Student: The target is the RNA polymerase sigma factor SigI from Mycobacteriaceae: MAGAAPAAVGVDAAEHRQVTDAFITACANGDLAALASVLDPSVWGVGTVLTDPALRQVNHGRHDVATNLLRYLGPGATVVSAAEPVLLAYDRRRLFAVVVLTIRDGLVLKIEATADPSARTQ

The starting nanobody, numbered sequentially along its chain, is: QVQLVESGGGLVQAGGSLRLSCAASGSISSIIIMGWYRQAPGKERELVAAIVTRSGGTYYADSVKGRFTISRDNAKNTVYLQMNSLKPEDTAVYYCAAIDLRKREEYWGQGTQVTVSS

Tutor: Every structure and change in binding here comes from prediction, not measurement.

Student: What does I32->F + E106->F do? Binder I32 contacts target L88 and L95, while E106 meets target A82 and A83, hydrogen-bonding to the latter's backbone.

Tutor: It is predicted to be damaging. No reliable binding pose emerges, so crowding or a lost hydrogen bond are only possibilities.

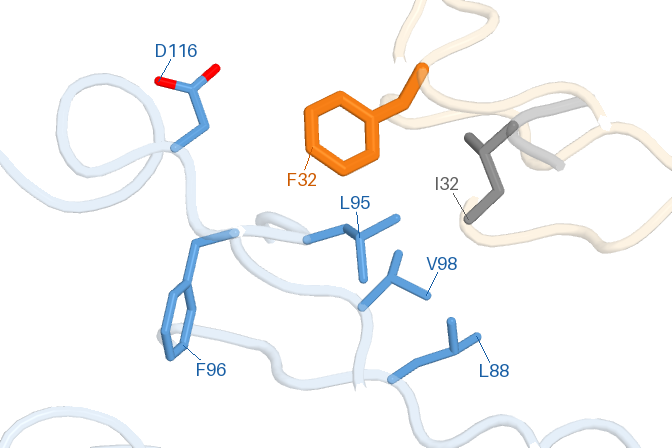
I32->F near target L88 and L95, with the old side chain gray, the new orange and target residues blue. Dashes in these pictures mark polar contacts in a single prediction; only those that persist from model to model count as bonds in the text.

Student: And K103->Y + E106->D? K103 has no stable partner, and E106 has that bond to target A83.

Tutor: This candidate is expected to enhance affinity and becomes the incumbent, the base for further swaps. D106 keeps the bond and packing at target A83, while Y103 finds no lasting contact. The contacts don't explain the gain.

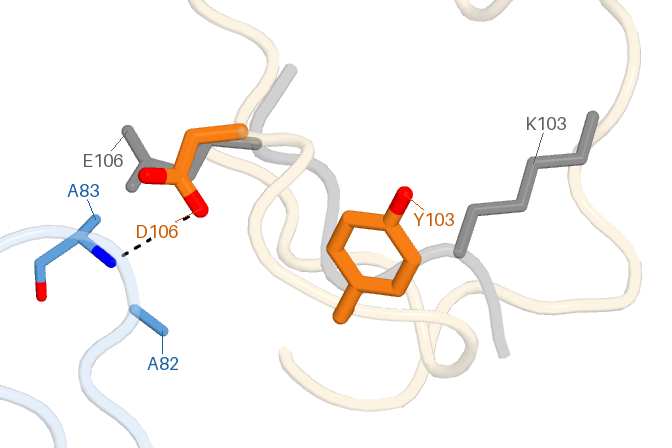
K103->Y + E106->D, with target A82 and A83.

Student: What about G57->S + Y59->V in CDR2? G57 grazes target L50, and Y59 lies against target V100 and E112.

Tutor: The pair is predicted to be severely damaging. Its placement is uncertain, but valine may be too short to cover the surface under the ring.

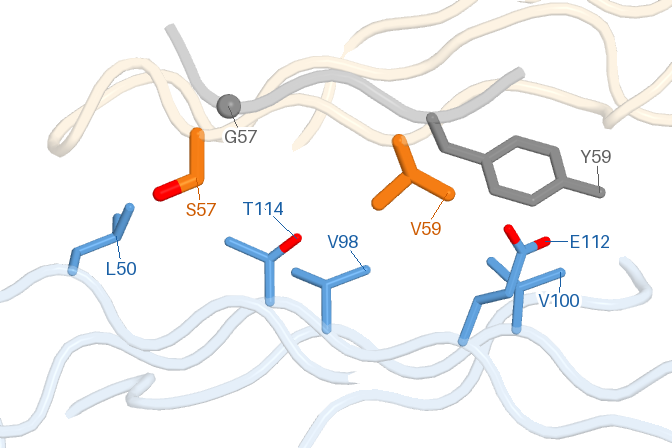
G57->S + Y59->V near target L50, V100 and E112.

Student: How does T58->Q + I99->V fare? T58 brushes target T114, and I99 nestles against target A82, A83 and V86.

Tutor: It is expected to reduce affinity sharply, with no dependable pose. Trimming isoleucine could leave that hydrophobic patch underfilled, though either swap may be responsible.

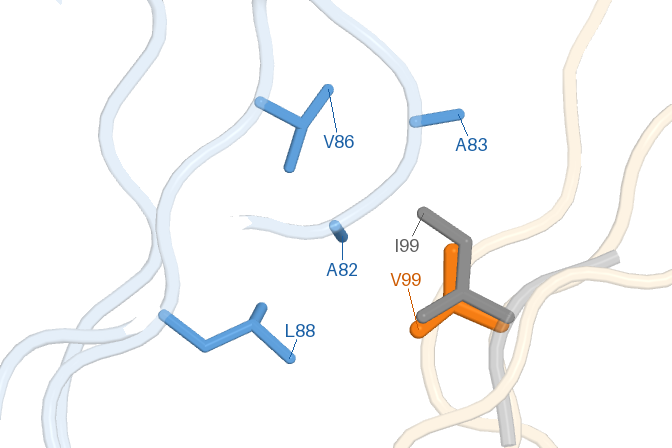
I99->V beside target A82, A83 and V86.

Student: Take V52->T + Y107->Q. V52 rests on target V98, and Y107 on target A2.

Tutor: These are predicted to be very damaging together. The new contacts are unclear, but both swaps put more polar groups against nonpolar partners, a plausible cost.

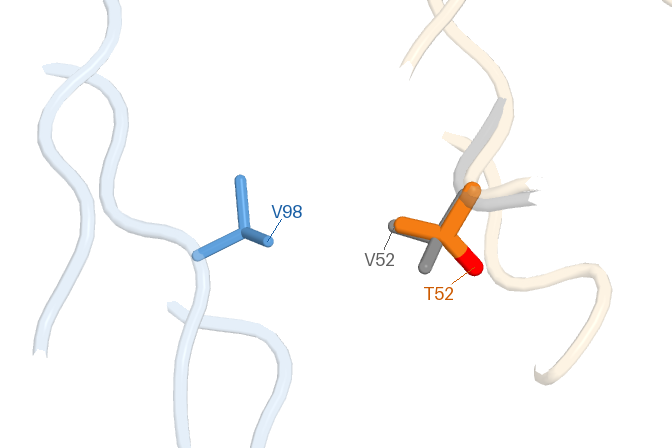
V52->T overlaid on the earlier pose, beside target V98.

Student: What of V52->L + Y59->K, where valine meets target V98 and tyrosine covers target V100 and E112?

Tutor: A large reduction in affinity is expected, and the binder cannot be placed reliably. Lysine might seem a match for the target's glutamate, but it lacks a flat packing face, and leucine may fit poorly too.

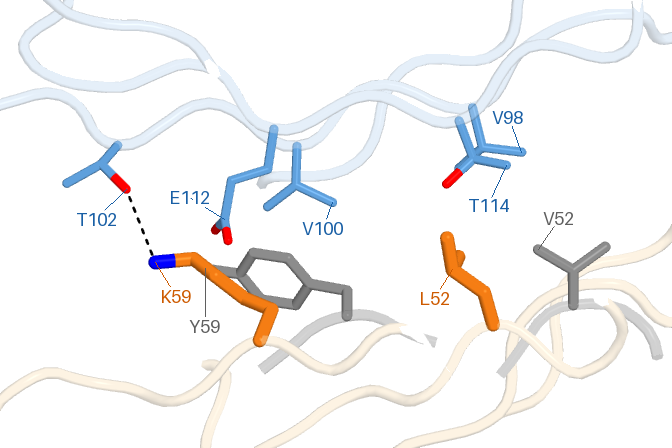
V52->L + Y59->K near target V98, V100 and E112.

Student: And I33->L + D106->W? I33 touches target V98, and D106 bonds to the backbone of target A83.

Tutor: The candidate is predicted to be damaging. Without a trustworthy pose, I can only suggest that tryptophan is too bulky beside the backbone, or that leucine's different branching disturbs packing.

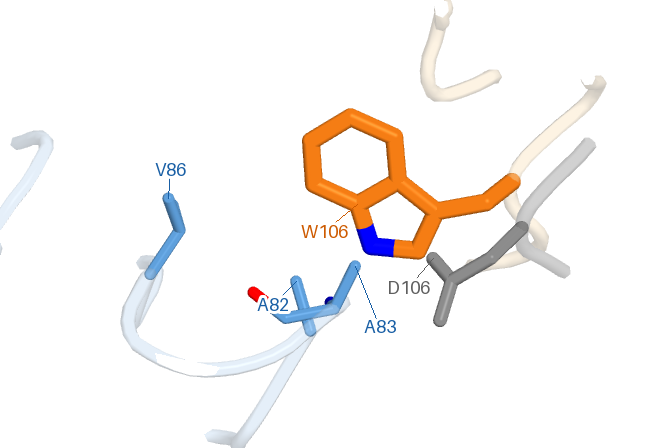
D106->W near target A82, A83 and V86.

Student: Consider I32->W + Y107->F. In the incumbent, I32 contacts target L88, and Y107 contacts target A2.

Tutor: That is expected to reduce affinity greatly, leaving the geometry unresolved. Both replacements are hydrophobic, so tryptophan's size or the missing tyrosine hydroxyl may be the trouble.

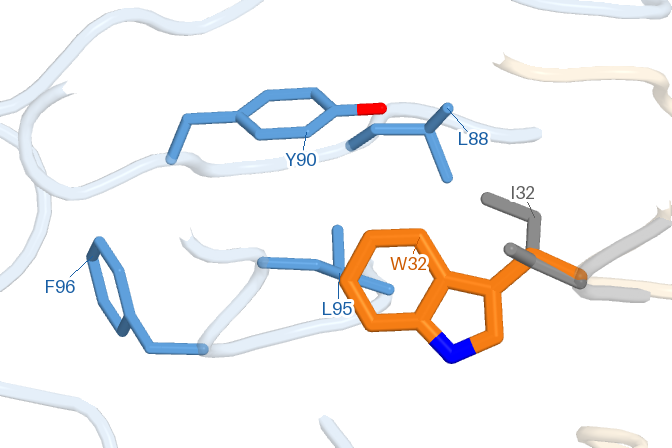
I32->W overlaid on the earlier pose, near target L88, Y90 and L95.

Student: What happens with S55->K + Y59->S? S55 sits against target L50, and Y59 still covers target V100 and E112.

Tutor: It is predicted to be highly damaging. No convincing pose results, but a pattern is suggestive: every candidate so far that removes the binder's ring at 59 fares badly, albeit always with a second swap.

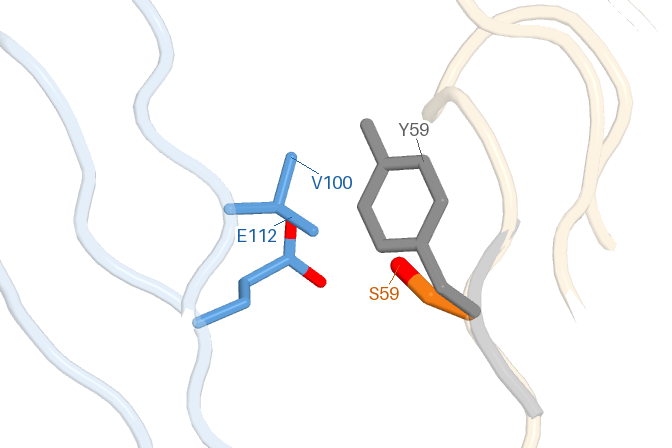
Y59->S overlaid on the earlier pose, with target V100 and E112.

Student: How about G57->Q + L101->Q? G57 skims target L50. L101, in CDR3, leans on target Y90 and hydrogen-bonds to it through its own backbone.

Tutor: This is predicted to be advantageous, and both swaps enter the incumbent. Q57 reaches target T114, while Q101 keeps both interactions with target Y90 and adds target L95. Elsewhere, binder Y37 and D106 gain packing against target E84 and A82 respectively, though binder K65 loses a salt bridge to target E112. The broader packing probably outweighs that loss.

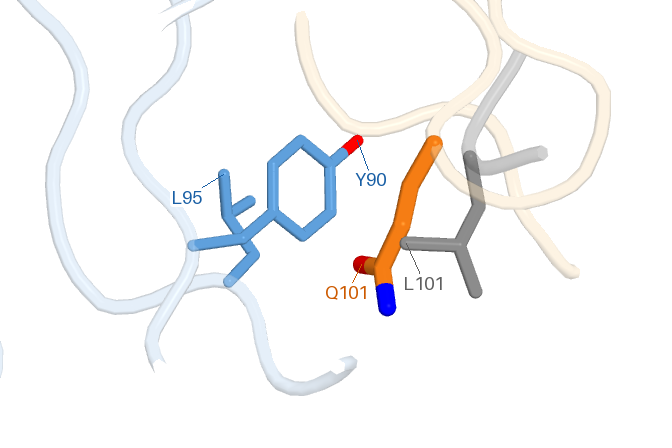
L101->Q beside target Y90 and L95.

Student: And D100->H + R104->G? D100 has no regular partner, while R104 lies against target Y90.

Tutor: Reduced affinity is expected. H100 only grazes target L88 and G104 holds no contact, although binder Y103 picks up target V80. Glycine may loosen the loop, or the aspartate may have helped shape it.

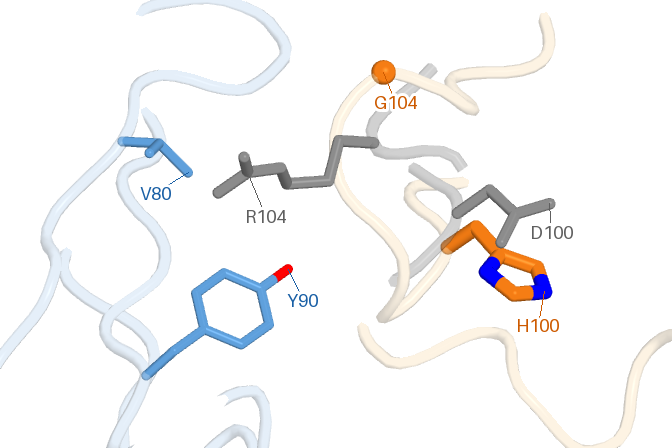
D100->H + R104->G, with target V80 and Y90.

Student: What does S55->G + Q57->F give? S55 now lightly touches target L50 and T114, and Q57 rests on that threonine.

Tutor: It is predicted to be tolerated, with affinity essentially unchanged, so the incumbent stays. F57 contacts target V98 and T114, and binder L47 gains target V100, but G55 loses touch. Gains and losses may cancel.

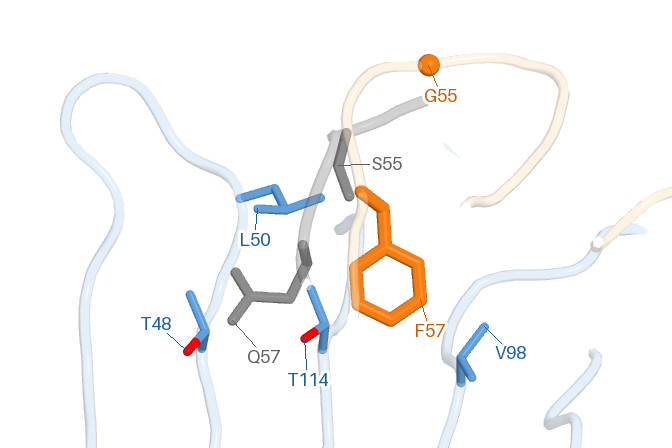
S55->G + Q57->F near target L50, V98 and T114.

Student: Then I32->E + V52->G? I32 sits against target L88 and L95, and V52 is just within reach of target V98.

Tutor: The combination is predicted to be strongly damaging, and its pose is uncertain. A charge among leucines would probably be costly, and glycine removes a hydrophobic side chain altogether.

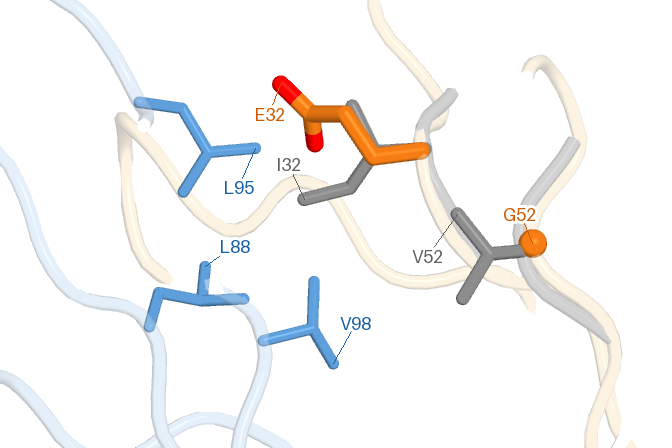
I32->E + V52->G overlaid on the earlier pose, with target L88, L95 and V98.

Student: What about Y59->F + R104->L? Y59 contacts target V100 and E112, and R104 contacts target Y90.

Tutor: Enhanced affinity is expected, making this the incumbent. F59 keeps both partners and adds target V98. L104 has no stable contact, and binder D106 loses target A82. A ring without the hydroxyl may suit the target's valines better, though the swaps' effects aren't separated.

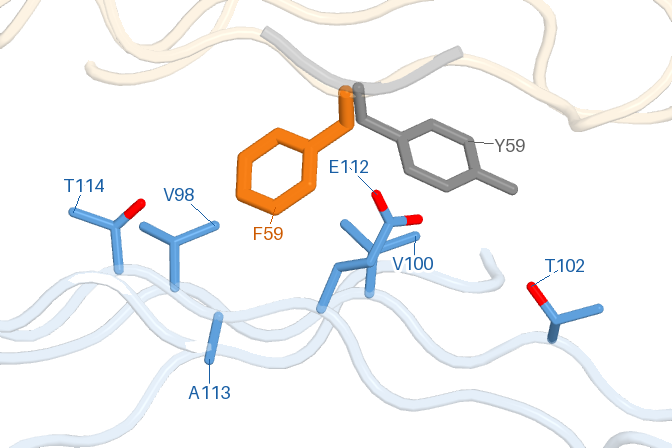
Y59->F among target V98, V100 and E112.

Student: And S55->R + I99->E? S55 brushes target L50 and T114, while I99 fits against target A82, A83 and V86.

Tutor: This candidate is predicted to be severely damaging. R55 forms a salt bridge with target D116, but E99 retains only target A82. Putting a carboxylate on that hydrophobic patch likely costs more than the bridge returns.

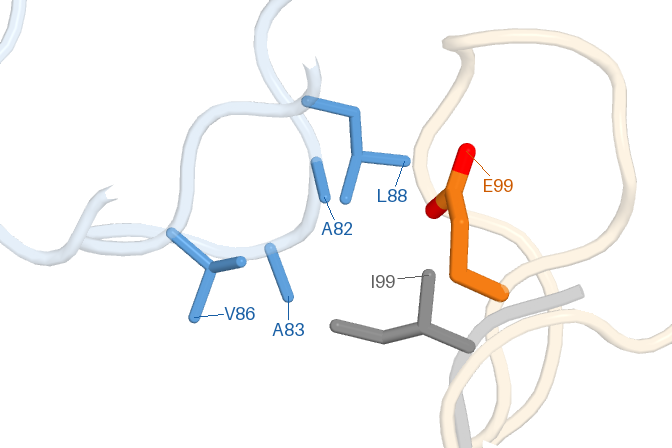
I99->E near target A82, A83 and V86.

Student: How does F59->M + R102->G do? F59 spans target V98, V100 and E112, and R102 scarcely reaches target Y90.

Tutor: It is expected to reduce affinity steeply. M59 loses target V98 while keeping the other two, and G102 still grazes target Y90. Methionine may be a poor substitute for a rigid ring, and glycine may make CDR3 too flexible.

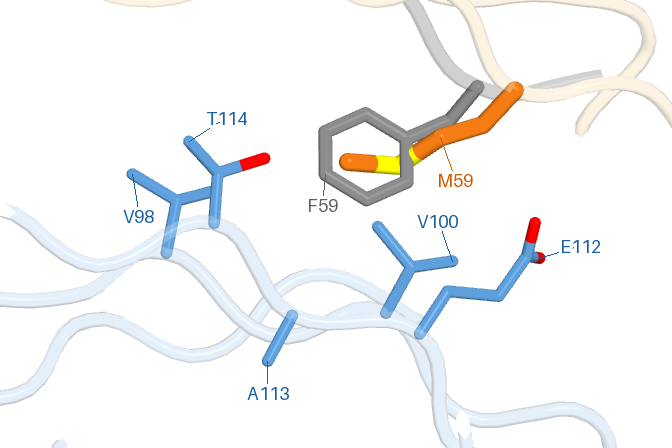
F59->M beside target V98, V100 and E112.

Student: Consider R102->N + D106->Q. R102 has that faint contact with target Y90, and D106 touches target A83 and bonds to its backbone.

Tutor: The pair is predicted to be advantageous and is carried forward. N102 has no steady partner, and Q106 lies against target A83 without the hydrogen bond. These contacts offer no clear reason, though a neutral amide may be easier to bury than aspartate.

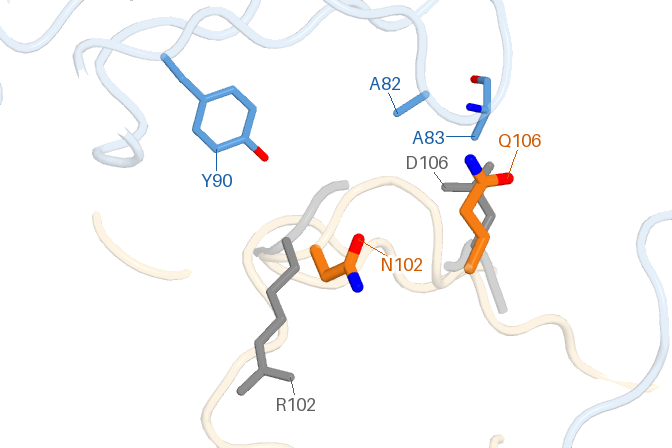
R102->N + D106->Q, with target A82, A83 and Y90.

Student: What of I33->N + Y103->H? I33 meets target V98, and Y103 now rests on target V80.

Tutor: A major reduction in affinity is expected. There is no reliable pose to inspect, but both swaps plausibly weaken hydrophobic contact with a target valine.

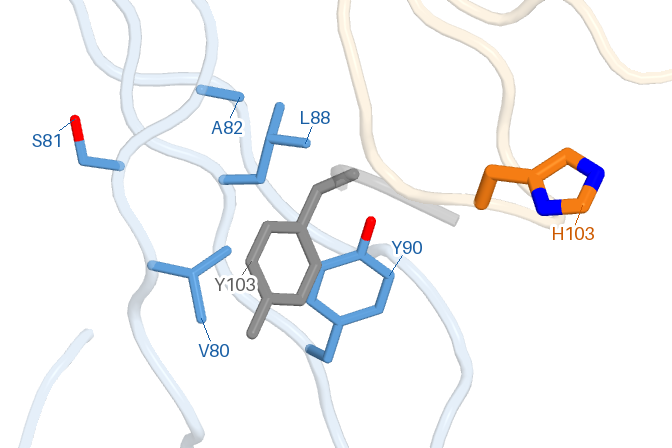
Y103->H overlaid on the earlier pose, near target V80, L88 and Y90.

Student: Which design comes out best overall?

Tutor: The incumbent carrying G57->Q + Y59->F + L101->Q + R102->N + K103->Y + R104->L + E106->Q. It has a confidently modelled interface, and its swaps together are expected to enhance affinity greatly over the start: QVQLVESGGGLVQAGGSLRLSCAASGSISSIIIMGWYRQAPGKERELVAAIVTRSGQTFYADSVKGRFTISRDNAKNTVYLQMNSLKPEDTAVYYCAAIDQNYLEQYWGQGTQVTVSS

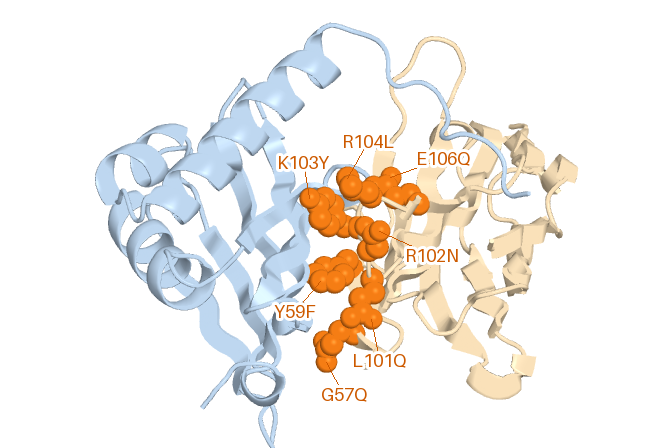
The whole final complex, with the target pale blue, the binder pale orange and side chains that differ from the start as orange spheres.

Student: So what does this target want from a binder?

Tutor: The predictions favor well-fitted hydrophobic side chains against its strands. Binder I32 meets target L88 and L95, binder I33 and V52 share target V98, and binder I99 covers target A82, A83 and V86. They also favor an aromatic ring at binder 59, over target V98, V100 and E112, while binder Y103 covers target V80.

Glutamine appears to suit binder 57, 101 and 106, beside target T114, Y90 and A83 respectively. The unchanged framework adds polar anchors: binder Y37 bonds to the backbone of target A83 and E84, and binder D62 pairs with target K110.

Because the swaps come in pairs, these preferences are inferences. Still, the predictions favor keeping the binder's ring at 59 and avoiding charge at 32 or 99, aromatic bulk at 32 or 106, a shorter side chain at 99, and polar replacements at 33 or 52.